Minibinder variants against a Gordonia AMIN-like domain protein

The target is an AMIN-like domain-containing protein from Gordonia, and the sequence used may be a single domain of it. The binding site comprises an exposed strand, a short helix just before it, and neighboring strands and loops.

Target sequence: MNPATWNTAEDSAPPRSPVADGGIVDVSPGAGPCFDQVVFRTDSTSEVGFTARYVPQVTREGSGAPVPLQGAAHLQLSIFAPAVNPDLFQGFGFVADHTYRSLRQVAFAGSFEGVTTFGIGVDHETPFAVETRRAGDGATEVLLAVAH

Starting minibinder, 86 residues: MSELEKELRKLLKENGYDYDVEVFESYEEFSKAEDPEITKGREDEDAKYIVIRKKGGPEVLIGIKKDKPKEKIKKQVLFFARKFIR

Folding the sequences together gives this model.
Amino acid sequence: MNPATWNTAEDSAPPRSPVADGGIVDVSPGAGPCFDQVVFRTDSTSEVGFTARYVPQVTREGSGAPVPLQGAAHLQLSIFAPAVNPDLFQGFGFVADHTYRSLRQVAFAGSFEGVTTFGIGVDHETPFAVETRRAGDGATEVLLAVAH
Amino acid sequence: MSELEKELRKLLKENGYDYDVEVFESYEEFSKAEDPEITKGREDEDAKYIVIRKKGGPEVLIGIKKDKPKEKIKKQVLFFARKFIR
């Protein structure tokens, strides 16, 4: 991934991709030298679609209740795959420490009808990118990266 | 220290994790113990809060319904303990 080419506009891969044949099994934040990232692992062997955009307020799937996030800017990331075990993500909130320059928080915002949403708190509205890749076992990972 | 907090500390140690864990039985306890920037907007009278932290590192916050079964809480805590990166 190369931050020099990123912007703040919506990034998406449409639901016109094949329906995911699996769901989200894991979330792993990480700080990097040029960007911070969050890896969303799935057990899907088909393509996984997404939408990601800055919003004034991230809301929960279903209820529409606000999802509080640290940081002056908020990304709403919707991944077109279910949460395999939604109980494991209930109430989840990762809070970054000082080693993360841009990422402040990752929060589960619900999973409904094959779509799982996370709220991403960012220090400010910085360029970002989302991409998918194949893990060594052939499963799809969704990577969200926010520039420093 | 609550019984749940004692059990979670034991669980983490038994699985090889040297992390701090705290359980707050209410938002009031949670908000007194954590930075207002973390607790603001998380008011929920039906919740308790679990914080898992590597000393000097990041933390994972889990807001859970008070009636969530203990065994499910333990599974959730272990799930996130694997996510702590130095």

All structures and outcomes here are computed predictions, and none has been confirmed by experiment.

At the start, the binder's third strand pairs with the target, making backbone hydrogen bonds to target Gly91, Gly93 and Val95. The binder's third helix covers target Leu88, Phe89 and Phe92 and forms salt bridges with target Asp26 and Asp87. Each mutant is made from, and compared with, the best binder so far, called the template.

Gly63Val, in the third strand, is computed to be favorable and is carried forward. Both residues make the same backbone hydrogen bond with target Gly91, so the contacts do not explain the gain. Valine suits a strand much better than glycine and may steady the pairing.

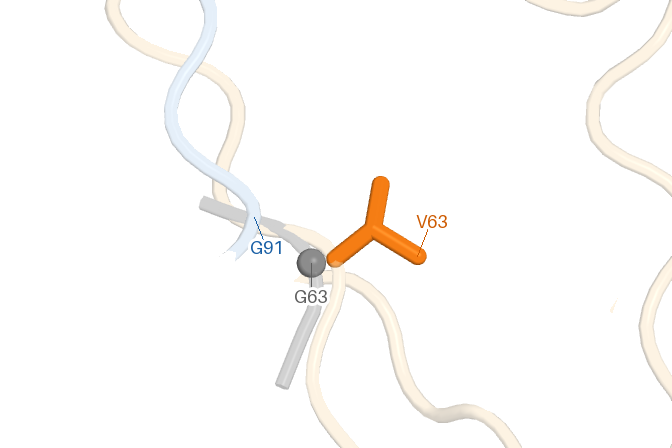
Gly63Val beside target Gly91, with the old side chain in gray, the new one in orange and the target in blue. Each close-up shows one of several predicted models, with close polar atoms joined by dashes; a bond that most other predictions lack is treated as absent in the text.

Val60Ala, in the same strand, is computed to be unfavorable. Valine rests against target Phe92, whereas alanine only grazes target Gly93, and binder Lys68 loses its hydrogen bond to the backbone of target Asp87. A methyl group is probably too small to cover this hydrophobic patch.

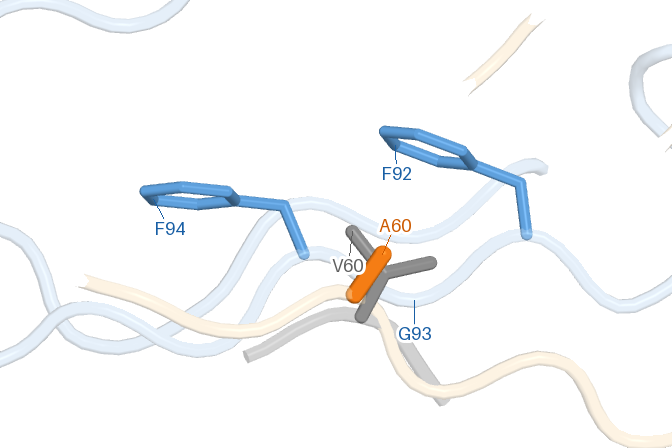
Val60Ala with target Phe92, Gly93 and Phe94.

Near the start of that strand, Pro58Lys is computed to be strongly unfavorable. Proline nestles against target Phe94, Ala96 and Asp97, but the mutant cannot be placed reliably on the target. A long, flexible, charged side chain seems a poor substitute for the compact ring, even with an aspartate nearby.

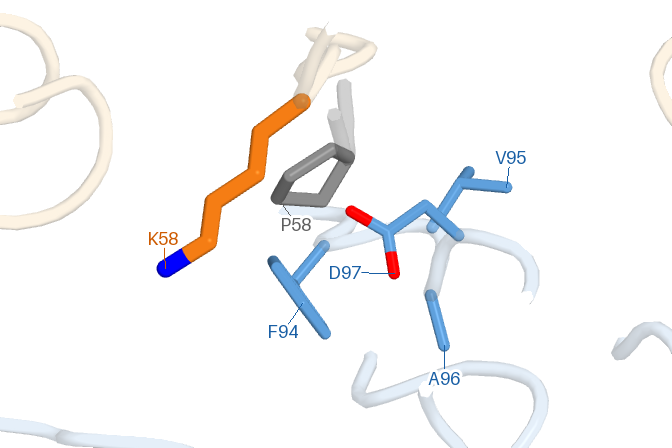
Pro58Lys with target Phe94, Val95, Ala96 and Asp97.

One position along, Glu59Asn is computed to be unfavorable. The backbone bond with target Val95 survives, but the packing against it disappears, as does the bond from binder Lys68 to target Asp87. The shorter asparagine may lack the reach to cover the valine.

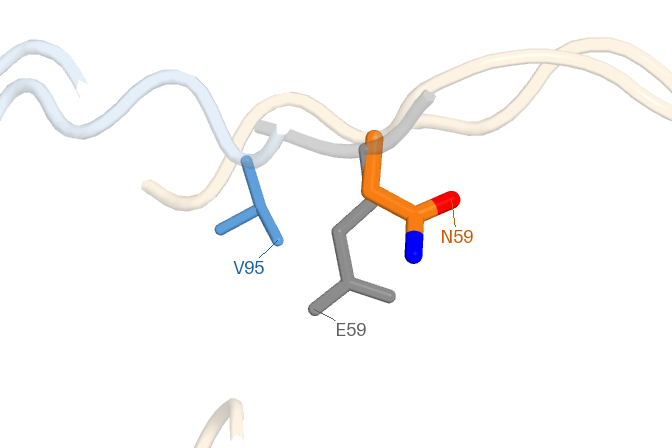
Glu59Asn beside target Val95.

The combination Gly56Ser/Val63Phe/Phe79Val is computed to be highly unfavorable and yields no dependable binding arrangement. In the template, loop residue Gly56 skims target Asp97 and His98, Val63 pairs with target Gly91, and helix residue Phe79 covers target Leu88 and Phe89. Losing that aromatic cover could matter, but the three effects cannot be separated.

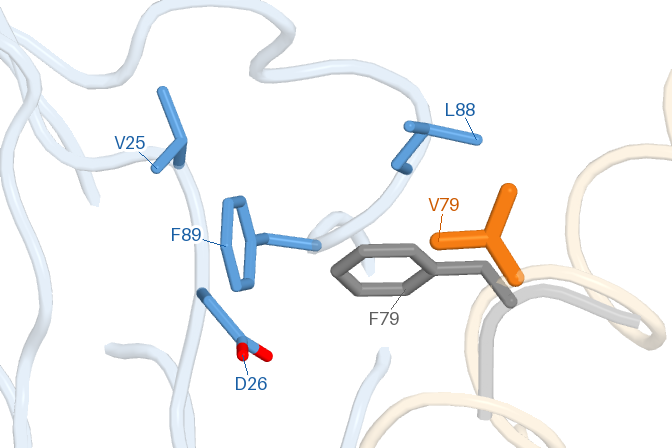
Phe79Val, overlaid on the template's pose, with target Val25, Asp26, Leu88 and Phe89.

Glu59Asp is computed to be unfavorable. Aspartate keeps the charge and the backbone bond with target Val95, yet gives up the packing there, and binder Lys68 again lets go of target Asp87. The resemblance to asparagine suggests that length matters more than charge on this template.

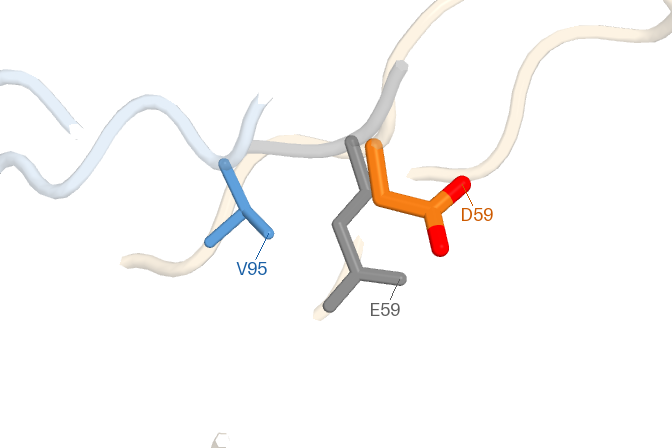
Glu59Asp beside target Val95.

Together, Arg42Phe/Pro58Lys/Val60Ser are computed to be strongly unfavorable, leaving the binder's placement uncertain. They replace a loop arginine bonded to the backbone of target Pro68, the proline against target Phe94 and the valine against target Phe92. Pro58Lys does similar damage alone and could be enough to explain the result.

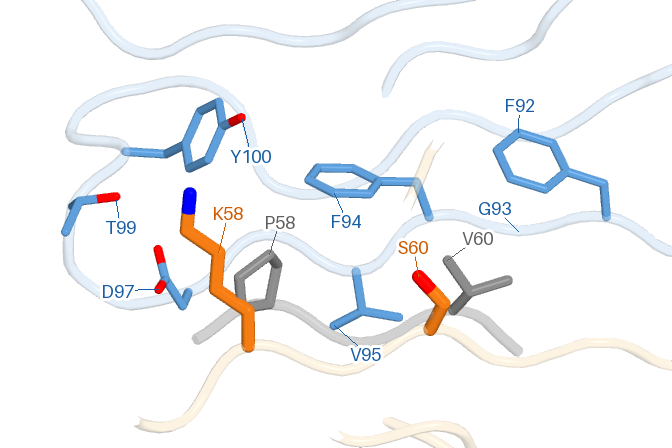
Pro58Lys and Val60Ser, overlaid on the template's pose, with target Phe92 through Val95, Asp97, Thr99 and Tyr100.

For Gly57Tyr/Leu61Thr/Lys83Tyr, the effect is computed to be very unfavorable, and no reliable complex emerges. In the template's strand, Gly57 brushes target Asp97 and Leu61 pairs with target Gly93, while helix residue Lys83 forms a salt bridge with target Asp26. The tyrosines may crowd the site, or threonine may disturb the strand's packing, but none is tested alone.

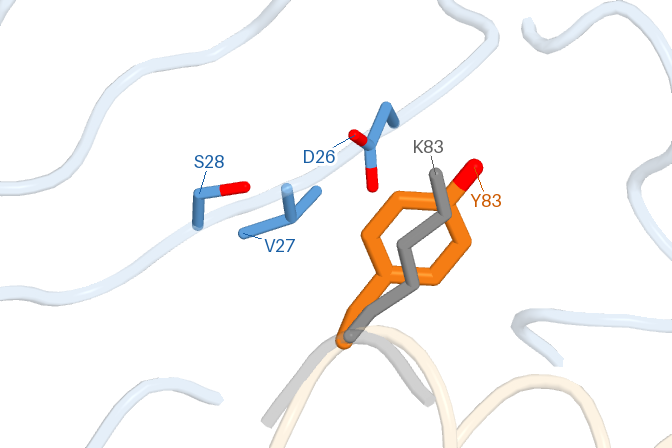
Lys83Tyr, overlaid on the template's pose, with target Asp26, Val27 and Ser28.

The loop change Ile38Leu is computed to be neutral, so the template stands. Either side chain makes only glancing contact with target Gln70 and Val95 here, which fits an even exchange of similar hydrophobic residues.

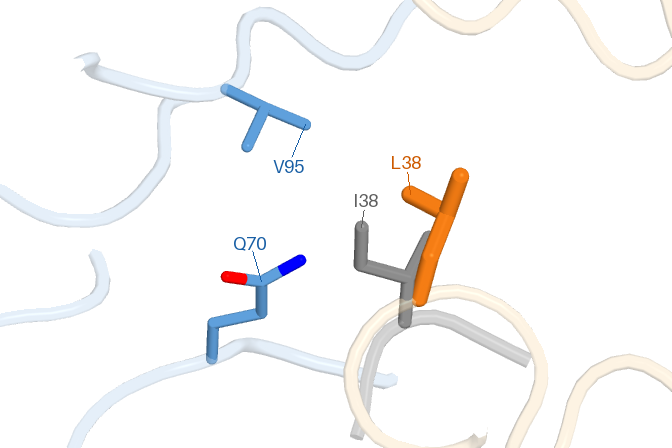
Ile38Leu with target Gln70 and Val95.

Gly56Gln, just before the third strand, is computed to make little difference and is not kept. Glycine's faint contact with target Asp97 and His98 gives way to no lasting contact, so glutamine probably faces solvent. Binder Phe84 newly meets target Ser28, without evident benefit.

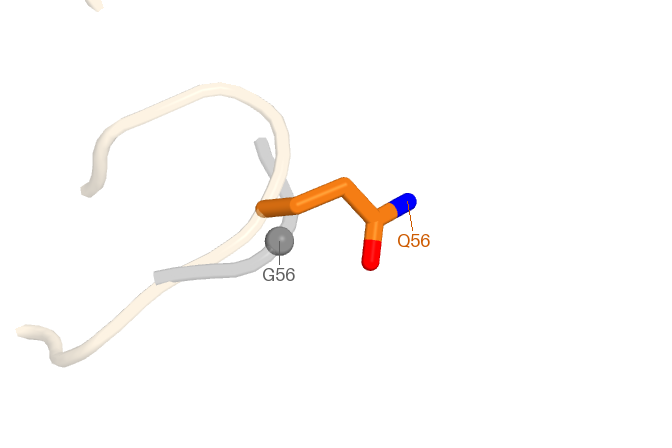
Gly56Gln, with no target residue near enough to be drawn.

In the third helix, Lys83Met is computed to be neutral and is not adopted. The salt bridge with target Asp26 is exchanged for packing against target Val27, Pro29 and Phe92, which may compensate. Binder Lys68 also loses its bond to target Asp87, so that loss does not always accompany a poorer result.

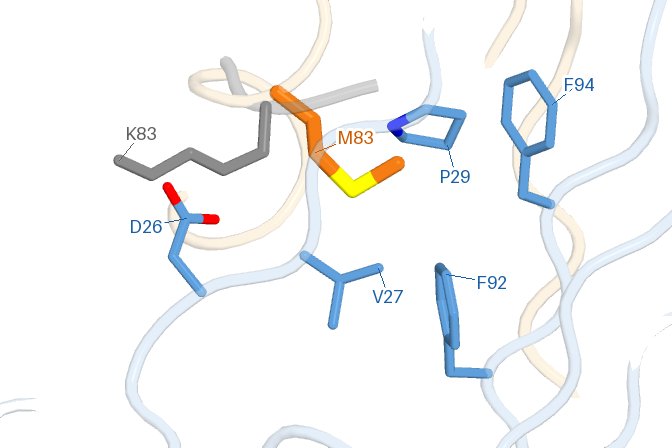
Lys83Met with target Asp26, Val27, Pro29, Phe92 and Phe94.

Lys68Asn, in the loop after the third strand, is computed to be strongly unfavorable. Lysine reaches the backbone of target Asp87, while asparagine holds no stable contact. Binder Pro58 also leaves target Ala96, and binder Phe79 picks up target Val25. Since Lys83Met sheds the same bond at no net cost, a wider shift in seating or the lost positive charge may contribute.

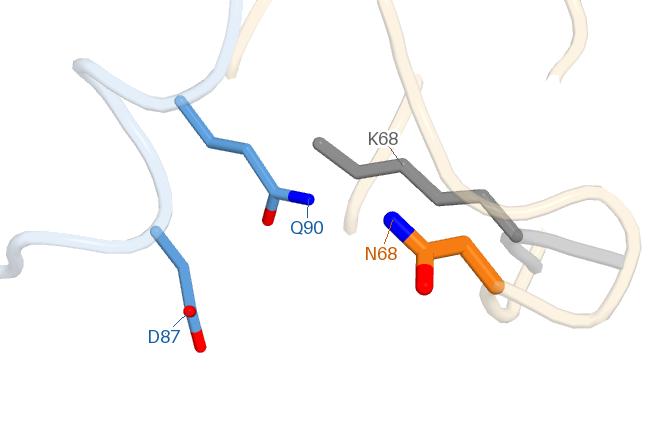
Lys68Asn with target Asp87 and Gln90.

Toward the end of the third strand, Lys65Pro is computed to be favorable and joins Gly63Val in the template. Lysine has no persistent partner on the target, whereas proline lies against target Gln90. That glutamine also gains packing from binder Ile64 and a hydrogen bond from binder Lys68. Proline's restricted backbone plausibly holds this stretch in a shape that fits around it.

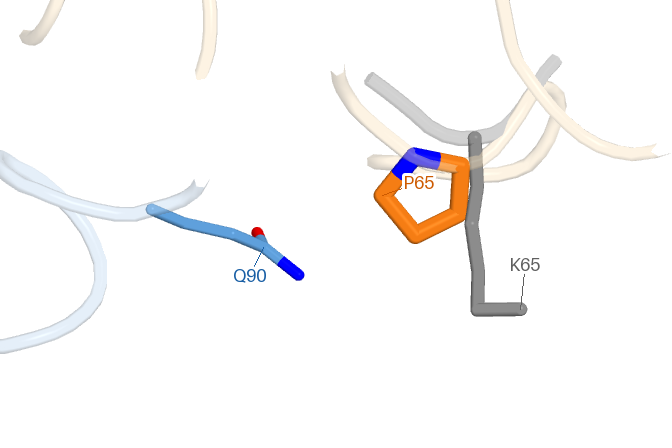
Lys65Pro beside target Gln90.

Arg42Leu/Leu61Thr/Phe79Ala is computed to be highly unfavorable, with no trustworthy placement on the target. The original residues engage target Pro68, Gly93 and the Leu88 and Phe89 pair, respectively. Leu61Thr and a smaller residue at binder position 79 each recur from earlier unfavorable combinations, which makes them suspects without isolating either.

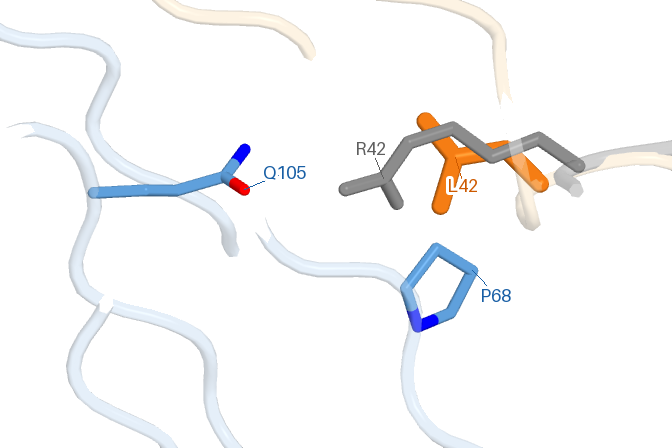
Arg42Leu, overlaid on the template's pose, with target Pro68 and Gln105.

Glu59Leu is computed to be neutral, leaving the template unchanged. Leucine preserves both the backbone bond and the packing with target Val95, suggesting that glutamate's charge is dispensable.

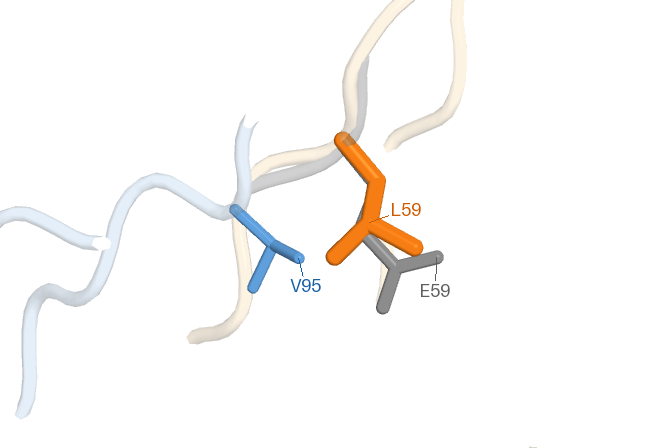
Glu59Leu beside target Val95.

On the template that now carries Pro65, Glu59Asp is computed to be neutral and is not retained. As before, it keeps the backbone bond with target Val95 and loses the packing. This time, however, binder Lys68 holds its bonds and binder Glu37 gains contact with target Gln70. The cost of a short side chain here appears to depend on the rest of the interface.

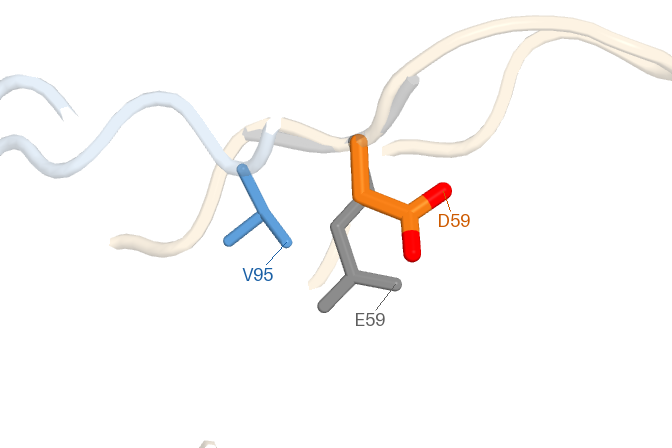
Glu59Asp next to target Val95.

By itself, Arg42Phe is computed to be unfavorable. Phenylalanine still leans on target Pro68 but cannot supply arginine's hydrogen bond to its backbone, and binder Pro65 loses contact with target Gln90. This loop position seems to benefit from a hydrogen bond donor as well as bulk.

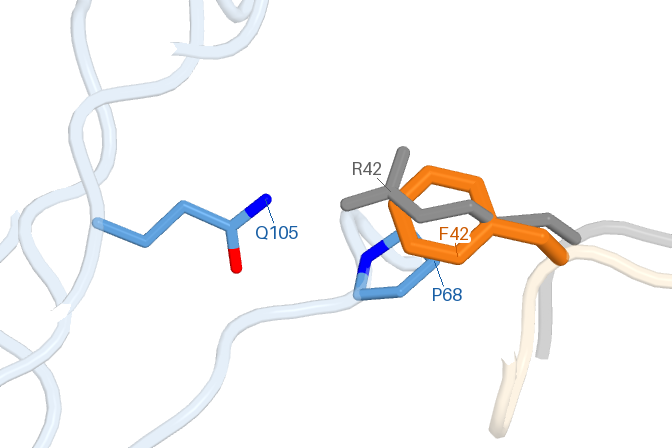
Arg42Phe with target Pro68 and Gln105.

Ile38Leu/Glu59Leu/Ile62Leu is computed to be strongly favorable and becomes the template. In the strand, binder Ile62 only skims target Gln90 and Gly91, whereas Leu62 settles against target Phe92. Binder Leu59 keeps the bond and packing with target Val95, while Leu38 touches that valine more lightly than Ile38 does in the preceding template. Binder Glu37 gains packing with target Gln70, and binder Ile64 loosens from target Gln90. The first two changes are neutral alone on earlier templates, so a better fit of Leu62 against the aromatic ring is a reasonable inference. It is never tested alone, however, and the gain belongs to the combination.

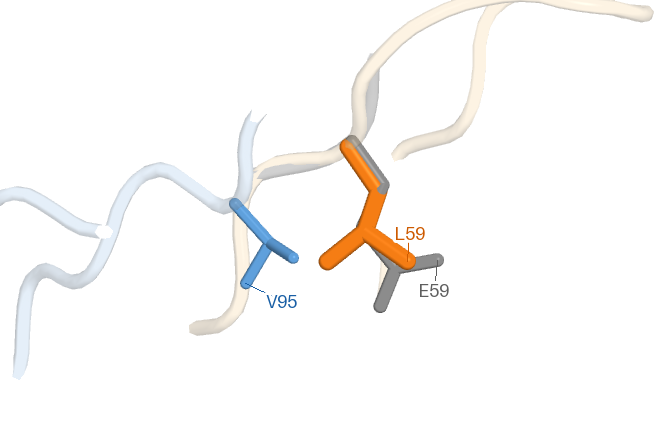
Glu59Leu next to target Val95.

The mutant Glu37Phe/Lys40Arg/Ile64Thr is computed to be strongly unfavorable. In the binder loop, Phe37 keeps the packing with target Gln70 and adds a backbone hydrogen bond to it. Binder positions 40 and 64 lose only marginal contacts, with target Pro68 and Gln90 respectively. These contacts do not account for so large a drop.

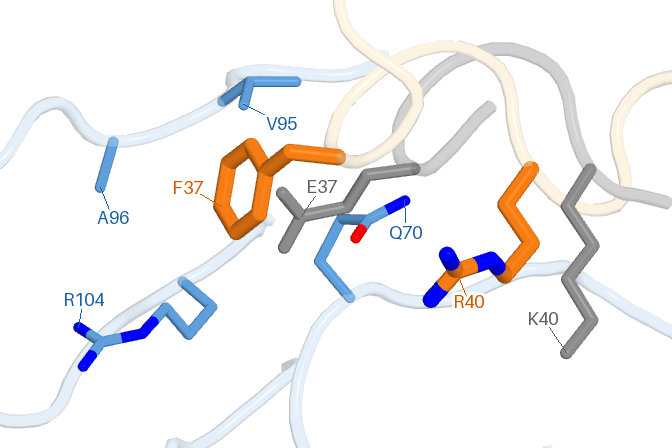
Glu37Phe and Lys40Arg with target Gln70, Val95, Ala96 and Arg104.

The best design overall carries Ile38Leu/Glu59Leu/Ile62Leu/Gly63Val/Lys65Pro. It is computed to be strongly favorable relative to the start, and its interface is predicted with confidence.

Final sequence: MSELEKELRKLLKENGYDYDVEVFESYEEFSKAEDPELTKGREDEDAKYIVIRKKGGPLVLLVIPKDKPKEKIKKQVLFFARKFIR

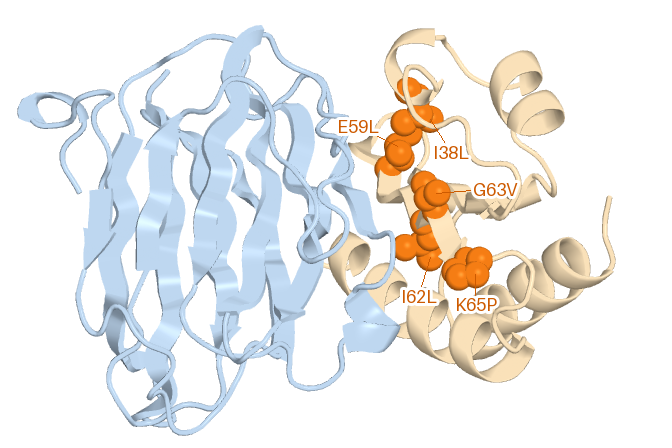
The final complex, with the target in pale blue, the binder in pale orange and side chains that differ from the start as orange spheres.

The predictions favor a binder strand whose positions 59, 61 and 63 pair with the backbone of target Val95, Gly93 and Gly91, with valine preferred to glycine at 63. Prolines suit both ends, binder Pro58 against target Phe94 and binder Pro65 against target Gln90. Between them, the best design sets hydrophobic Val60 and Leu62 against target Phe92, and either leucine or glutamate at binder position 59 reaches target Val95.

Around the strand, the favored binder keeps aromatic Phe79 and Phe80 over target Leu88 and Phe89, Gln76 bonded to the adjacent target backbone, and Lys72 paired with target Asp87, although no single change tests these. Long, positively charged donors are preferred at binder positions 42 and 68, where they reach the backbone of target Pro68 and Asp87. Binder position 83 accepts either lysine for a salt bridge or methionine for hydrophobic packing. The predictions argue against lysine at binder position 58, alanine at 60, asparagine at 68 and phenylalanine at 42. They also suggest caution with short side chains at 59 and, on the evidence of combinations only, with threonine at 61, small residues at 79 and the set Glu37Phe/Lys40Arg/Ile64Thr.